# Fitting a minibinder to ribosomal RNA small subunit methyltransferase D

How does a small protein cover a greasy surface without stranding the polar groups around it? This site on ribosomal RNA small subunit methyltransferase D, from Clostridiaceae, mixes aromatic rings, prolines and alanines with charged and hydrogen-bonding side chains. Burying nonpolar surface is generally favorable, but a polar group that loses its water needs a new partner.

Target sequence: MRIISGKARGRKILGPKNEGREPQKGDPRATRPTLDRVKESMFNILGKDVYGRRVLDLFAGTGSLGLEAASRGASDVVLVDHFKETYDLLVENIQTLGFNKECQALFMDWQKALGQLARTGRPFDLVFIDPPYLNEMIPPAMAYLEAHHLISSKGIIVTKIDTSEEVFQGTAAFPLSDVRNYGNTTLVFYRARQEDE

Starting minibinder, 91 residues: MSELEKAIEEMEEYAKKLMELGGKHPVYVGDVRLKGVGRVLLFIVPDAEALEDPEMRETFKKFVKAFTKLSQIAARDPKIKIEIKDLKEIN

The predicted pose of the binder on its target:
Amino acid sequence: MRIISGKARGRKILGPKNEGREPQKGDPRATRPTLDRVKESMFNILGKDVYGRRVLDLFAGTGSLGLEAASRGASDVVLVDHFKETYDLLVENIQTLGFNKECQALFMDWQKALGQLARTGRPFDLVFIDPPYLNEMIPPAMAYLEAHHLISSKGIIVTKIDTSEEVFQGTAAFPLSDVRNYGNTTLVFYRARQEDE
Amino acid sequence: MSELEKAIEEMEEYAKKLMELGGKHPVYVGDVRLKGVGRVLLFIVPDAEALEDPEMRETFKKFVKAFTKLSQIAARDPKIKIEIKDLKEIN
Repeated sequence: MRIISGKARGRKILGPKNEGREPQKGDPRATRPTLDRVKESMFNILGKDVYGRRVLDLFAGTGSLGLEAASRGASDVVLVDHFKETYDLLVENIQTLGFNKECQALFMDWQKALGQLARTGRPFDLVFIDPPYLNEMIPPAMAYLEAHHLISSKGIIVTKIDTSEEVFQGTAAFPLSDVRNYGNTTLVFYRARQEDE
Repeated sequence: MSELEKAIEEMEEYAKKLMELGGKHPVYVGDVRLKGVGRVLLFIVPDAEALEDPEMRETFKKFVKAFTKLSQIAARDPKIKIEIKDLKEIN
């Protein structure tokens, strides 16, 4: 995997040595990392909605999405992962790419991370939800973000699902805004509903 | 039985099963409020450790599928509003 654009363009993101955990647990998609083509399209669709924005990568793994956002000028990025091996690589990637000021890695379950982040009262402008083997986590993760007021009034949620999966239509606060198919992978975007001025 | 009533019953059924299966595992519980219908349902999210149990994982998949159906119904019917209350860790 590598950074596609921005300050770290062309730099490699270290991945796990293939030592047996991911293929034996969970979703077959956990063994098929995001193609560079799909990641490039995701960030082209986001366009100017990355620069200067506060970003959450809720199932970060080794950091492919969150570190791309940092490279493209996100103001700060929180990256969450609960697997020790991938978390250690995530920390190494942050250090190697020189993003220690922009990026904060959290080693915990996403529910605990969101509870901790809610105490700060600082919402996110862009959230990636790309669970490696529990696609069922997208609706509850979005519900949890809403319940804790963790998405800003101009917030965007980006999810990645297998094309065979049913597309979650969102909530009243975060309706479905766009769906893009790329073979076996579908990107689904949710944007915060504007209720005020 | 209406599509809405069926989705509600499925959510209630699988929420009950998730609570029974939770036992020693932390779960997060909140409320889904269905404005226009006058119903309040439990919203249950097991933690990652709990979901290592195949029965918990299968039950949670069914719960999420029911919630997704409910969300689709509410998206099509402006008289039905879904409000989600804060989730609280229990166990």

All structures and binding outcomes described here are computed, and none has been measured. In the starting model, the binder's strands lie against target W110, Q111, A143 and Y144, while its third helix runs across target L134, E136, M137, P139, P140 and F168. Each step mutates the current lead, the best design up to that point, and is compared with it.

## Step 1: T68S, I84R and D86I

This variant is predicted to bind far more weakly than the start. Beforehand, binder T68 rests on target F168, binder I84 sits on target A143, and binder D86 grazes target A147 and H148. The mutant cannot be placed reliably, so its contacts are unknown. Putting a charged arginine on a nonpolar spot may be costly, but the mutations cannot be judged separately.

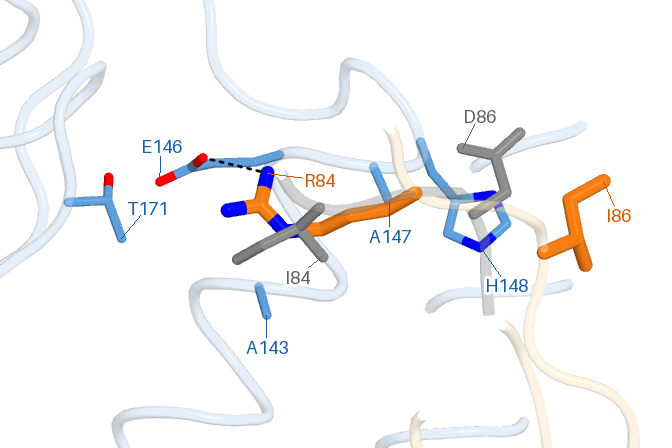
Binder I84R and D86I are shown with old side chains in gray and new ones in orange, beside target A143, A147 and H148 in blue. The close-ups each come from a single predicted structure, whose polar contacts are dashed; the description keeps to bonds found in a majority of the models.

## Step 2: V45F

Predicted binding is about the same, and valine stays. On the binder's second strand, V45 touches target W110 and Q111, whereas phenylalanine reaches target A143 and Y144. The larger side chain seems to trade one patch for another of similar worth.

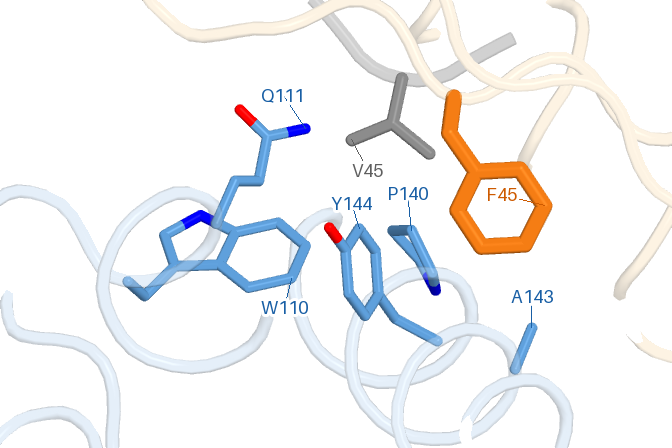
Binder V45F is shown among target W110, Q111, P140, A143 and Y144.

## Step 3: K85S

K85S is predicted to bind far more tightly and becomes the current lead. The lysine, in a binder loop, only brushes target A147, and serine only brushes target Y144 and H148, so local contacts do not explain the gain. Elsewhere, binder Y28 gains packing and a hydrogen bond with target D109, and binder L51 meets target L134. The shorter side chain may let the whole binder settle differently.

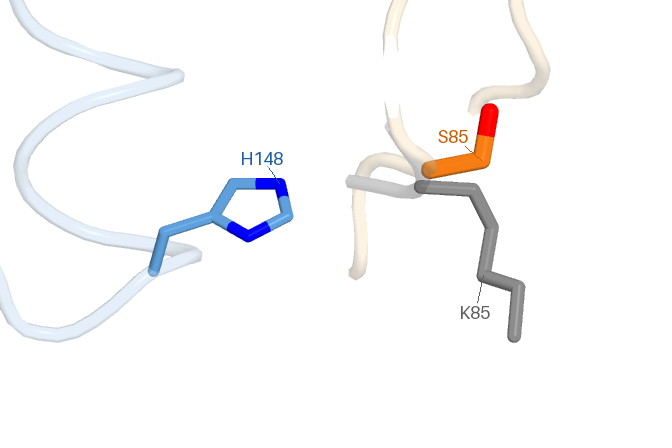
Binder K85S appears near target H148, with the old binder superimposed on the new pose.

## Step 4: L87Y

With L87Y, the design is predicted to bind much more weakly. Binder L87, in the same loop, lies against target Q111 and Y144. Tyrosine keeps those partners and adds target W110, while binder E89 gains a salt bridge to target K112. However, the backbone hydrogen bond from binder P46 to target Q111 disappears, as does the contact of binder F60 with target M137. The bulky ring probably fits only by disturbing other parts of the interface.

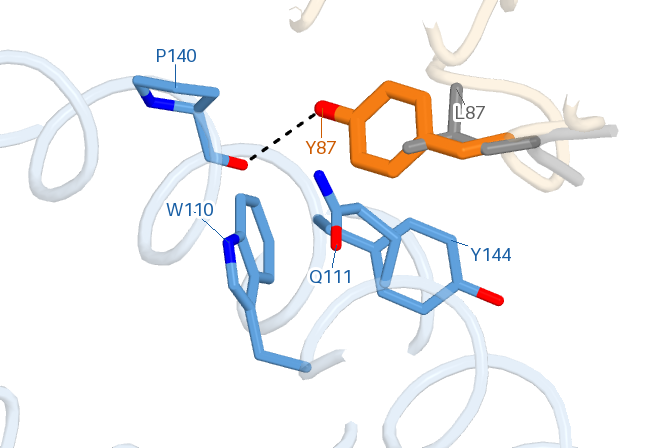
Binder L87Y is drawn with target W110, Q111, P140 and Y144.

## Step 5: A75Y

The A75Y variant is predicted to bind more weakly. Alanine and tyrosine both touch target A172 from the binder's third helix, so the ring finds no new partner, and binder A48 loses contact with target H82. The extra bulk apparently has little to offer here.

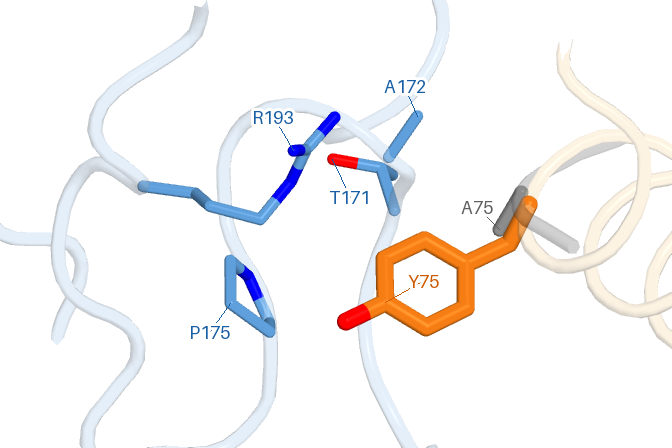
Binder A75Y is shown near target T171, A172, P175 and R193.

## Step 6: Y28K, F43I and V64G

Together these give a design predicted to bind far more weakly, in a shifted pose. Binder Y28 hydrogen-bonds to target D109 and leans on target Q111, but lysine lies against target Y144 instead. Binder F43 and V64 cover target P140, with V64 also on target E136 and P139, and their replacements make only glancing contact. Lost packing is a plausible cause, and glycine may also destabilize the third helix.

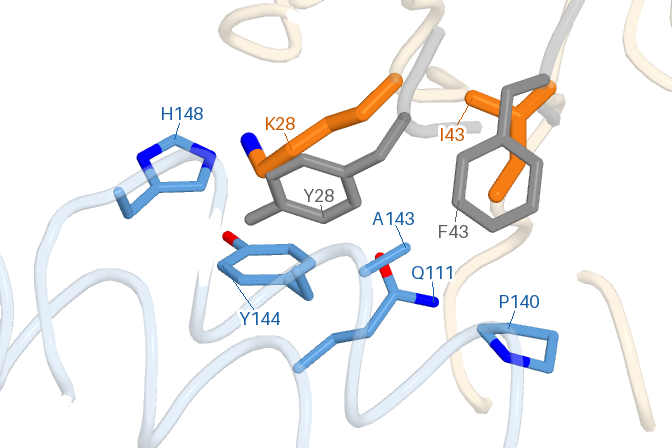
Binder Y28K and F43I appear with target Q111, P140, A143 and Y144, with the old binder superimposed on the new pose.

## Step 7: A75E, D86H and L87P

This combination is predicted to bind much more weakly. Binder E75 adds a hydrogen bond to the backbone of target A172, but binder H86 touches target G115 in place of the aspartate's hydrogen bond to target Y144. Although P87 keeps the leucine's partners, binder Y28 and P46 lose their hydrogen bonds to target D109 and Q111, respectively. Proline's restricted backbone could distort the loop, though its effect is not isolated.

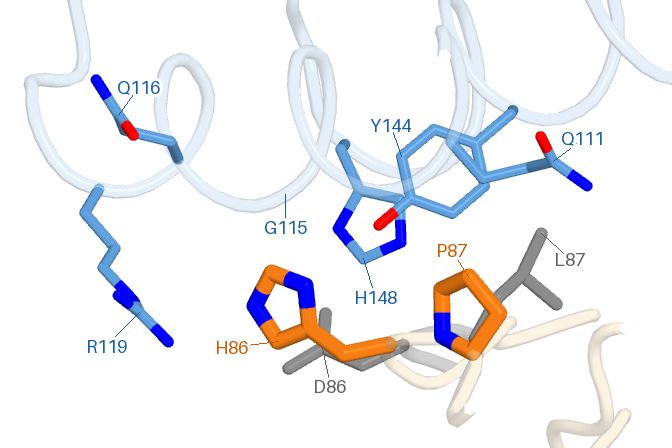
Binder D86H and L87P are shown with target Q111, G115, R119 and Y144.

## Step 8: Y28G, R57L and D86K

The resulting design is predicted to bind far more weakly. Glycine removes the binder Y28 ring and its hydrogen bond to target D109, while binder L57 touches target L134 as arginine does. Binder K86 gives up the hydrogen bond to target Y144 and lies against target H148. Both the missing ring and the charge reversal near target R119 may contribute.

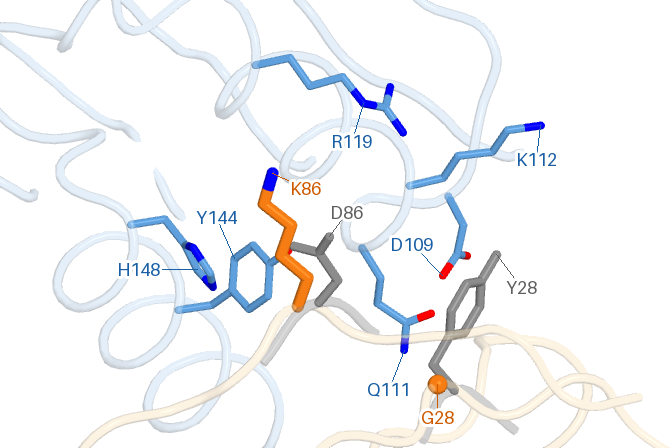
Binder D86K and Y28G are drawn with target D109, Q111, R119, Y144 and H148.

## Step 9: P46H

On its own, P46H yields a binder predicted to bind much more weakly. Binder P46 makes a backbone hydrogen bond to target Q111, whereas histidine merely skims target Q111 and M137. Binder Y28, A48 and F60 also lose packing. Proline probably holds the second strand in a shape that presents its backbone to the target, which would explain how a side-chain change breaks a backbone bond.

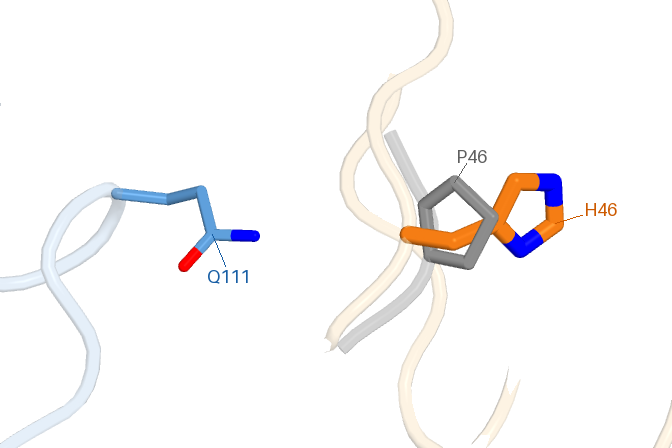
Binder P46H is shown beside target Q111.

## Step 10: F60H

The F60H mutant is predicted to bind far more weakly. From the third helix, binder F60 covers target E136 and M137, but histidine keeps only E136. A new salt bridge from binder R57 to target E136 and a hydrogen bond to the target Y133 backbone do not compensate. The smaller, more polar ring is likely a poor partner for methionine.

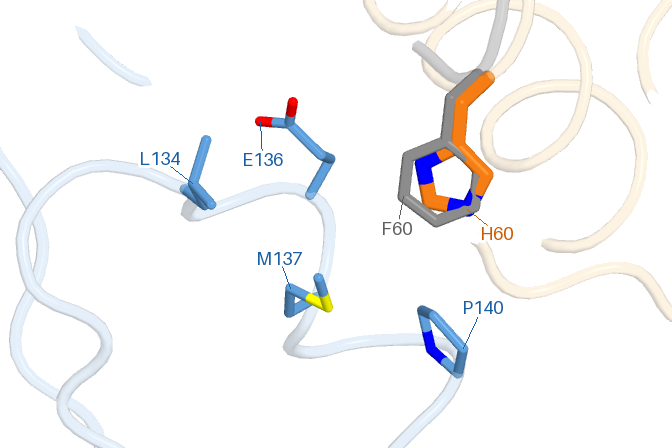
Binder F60H is shown facing target L134, E136, M137 and P140.

## Step 11: F43M and F60V

With both rings replaced, the design is predicted to bind much more weakly. Binder M43 scarcely reaches target P140, on which F43 rests, and binder V60 loses target E136 and hardly meets target M137. Valine is nonpolar but short, so this result and F60H together suggest that position 60 needs reach as well as hydrophobicity. F43M may share the cost.

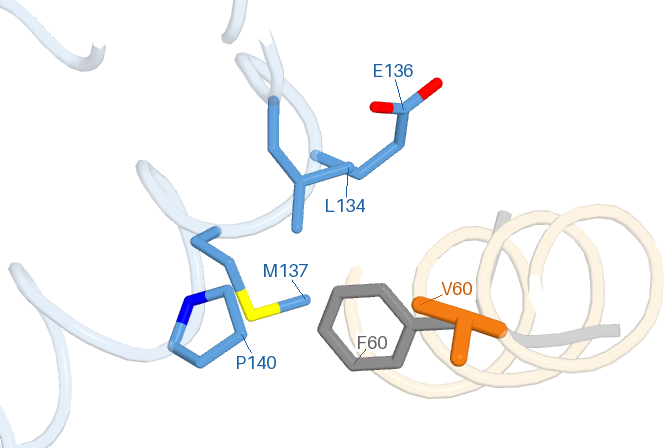
Binder F60V is drawn with target L134, E136, M137 and P140.

## Step 12: L87A

L87A is predicted to bind far more weakly. Alanine keeps the leucine's contact with target Y144 but loses target Q111, and the binder P46 hydrogen bond to that glutamine goes too. Since tyrosine disrupts the same bond, binder position 87 appears to need an intermediate size.

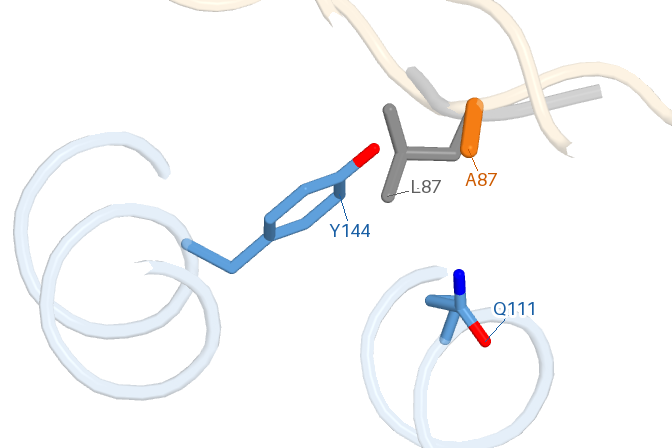
Binder L87A is shown with target Q111 and Y144.

## Step 13: V45I, I84L and S85F

This variant is predicted to bind much more weakly, and its pose moves. Binder I45 adds target P140 to the valine's contacts. On the third strand, binder I84 spans target A143, Y144 and A147 and has a backbone hydrogen bond to target H148, but leucine retains only A143. Binder F85 finds no stable partner. Losing a strand-favoring β-branched residue may matter, as may the bulk beside it. The current lead still carries only K85S.

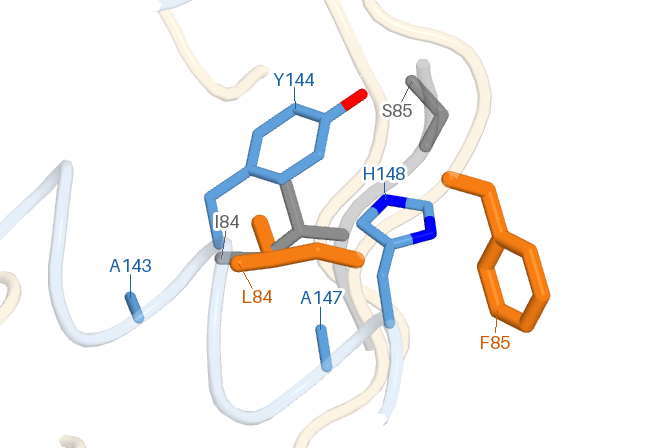
Binder I84L and S85F appear alongside target A143, Y144, A147 and H148.

## Step 14: S71L and L87M

The double mutant is predicted to bind more tightly, and both mutations are carried forward. Binder S71 has no steady contact in the current lead, whereas leucine reaches from the third helix to target A143 and F168. Binder M87 preserves contact with target Q111 and Y144, and binder Q72 gains a hydrogen bond to the target G170 backbone. New nonpolar burial at position 71 is a reasonable explanation, although neither mutation is tested alone.

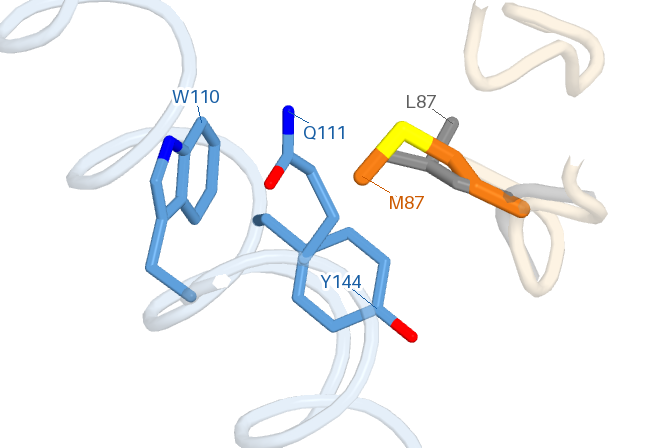
Binder L87M is shown with target W110, Q111 and Y144.

## Step 15: F43L, D47T and A48Y

These mutations give a design predicted to bind more tightly, which becomes the current lead. On the second helix, binder A48 touches only target H82. Tyrosine instead nestles among target F59, F83, P132, Y133 and M137 and hydrogen-bonds to the Y133 backbone. Binder D47T removes a negative charge close to target D109, while binder L43 largely withdraws from target P140. Aromatic packing and reduced repulsion plausibly outweigh the lost contact, but their shares are unknown.

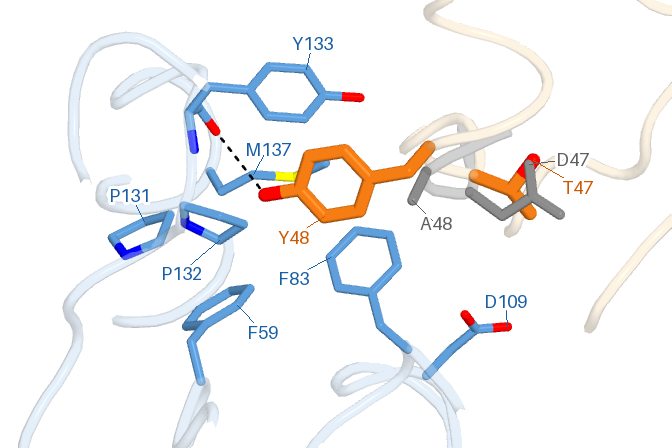
Binder A48Y and D47T are shown among target F59, F83, D109, P132, Y133 and M137.

## The best design: F43L, D47T, A48Y, S71L, K85S and L87M

The design from step 15 is the best overall and is predicted to bind far more tightly than the start, with a confidently modelled interface.

Final sequence: MSELEKAIEEMEEYAKKLMELGGKHPVYVGDVRLKGVGRVLLLIVPTYEALEDPEMRETFKKFVKAFTKLLQIAARDPKIKIEISDMKEIN

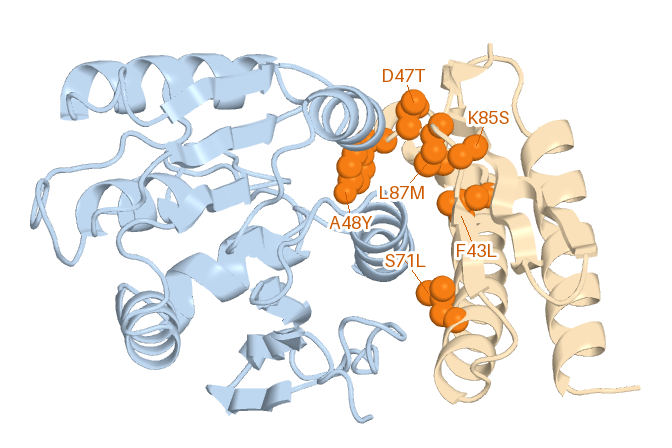
The whole final complex shows the target in pale blue and the binder in pale orange, with side chains that differ from the start as orange spheres.

## What this target wants from a binder

The predictions favor aromatic side chains where the target has surface to receive them: binder Y28 against target D109 and Q111, binder Y48 among target F59, F83 and Y133, and binder F60 on target M137. Nonpolar binder V64, F67 and L71 continue the cover over target P139, P140, A143 and F168. Binder I84 lies along target A143 to A147, and a medium, flexible leucine or methionine suits binder position 87 beside target Y144.

They also favor proline at binder position 46, serine at 85, a neutral residue at 47, and aspartate at 86, which pairs with target R119 and Y144 in the final model. Single mutations support the choices at binder positions 46, 60 and 85 and the size preference at 87. The rest depend on combined mutations or modelled contacts. Binder position 45 tolerates valine or phenylalanine.

The predictions argue against a small or polar residue at binder position 60, a tiny or bulky one at 87, and tyrosine at 75. Combinations that replace binder Y28, I84 or D86 also fare poorly, and an added contact seldom appears to pay when established packing and hydrogen bonds are lost.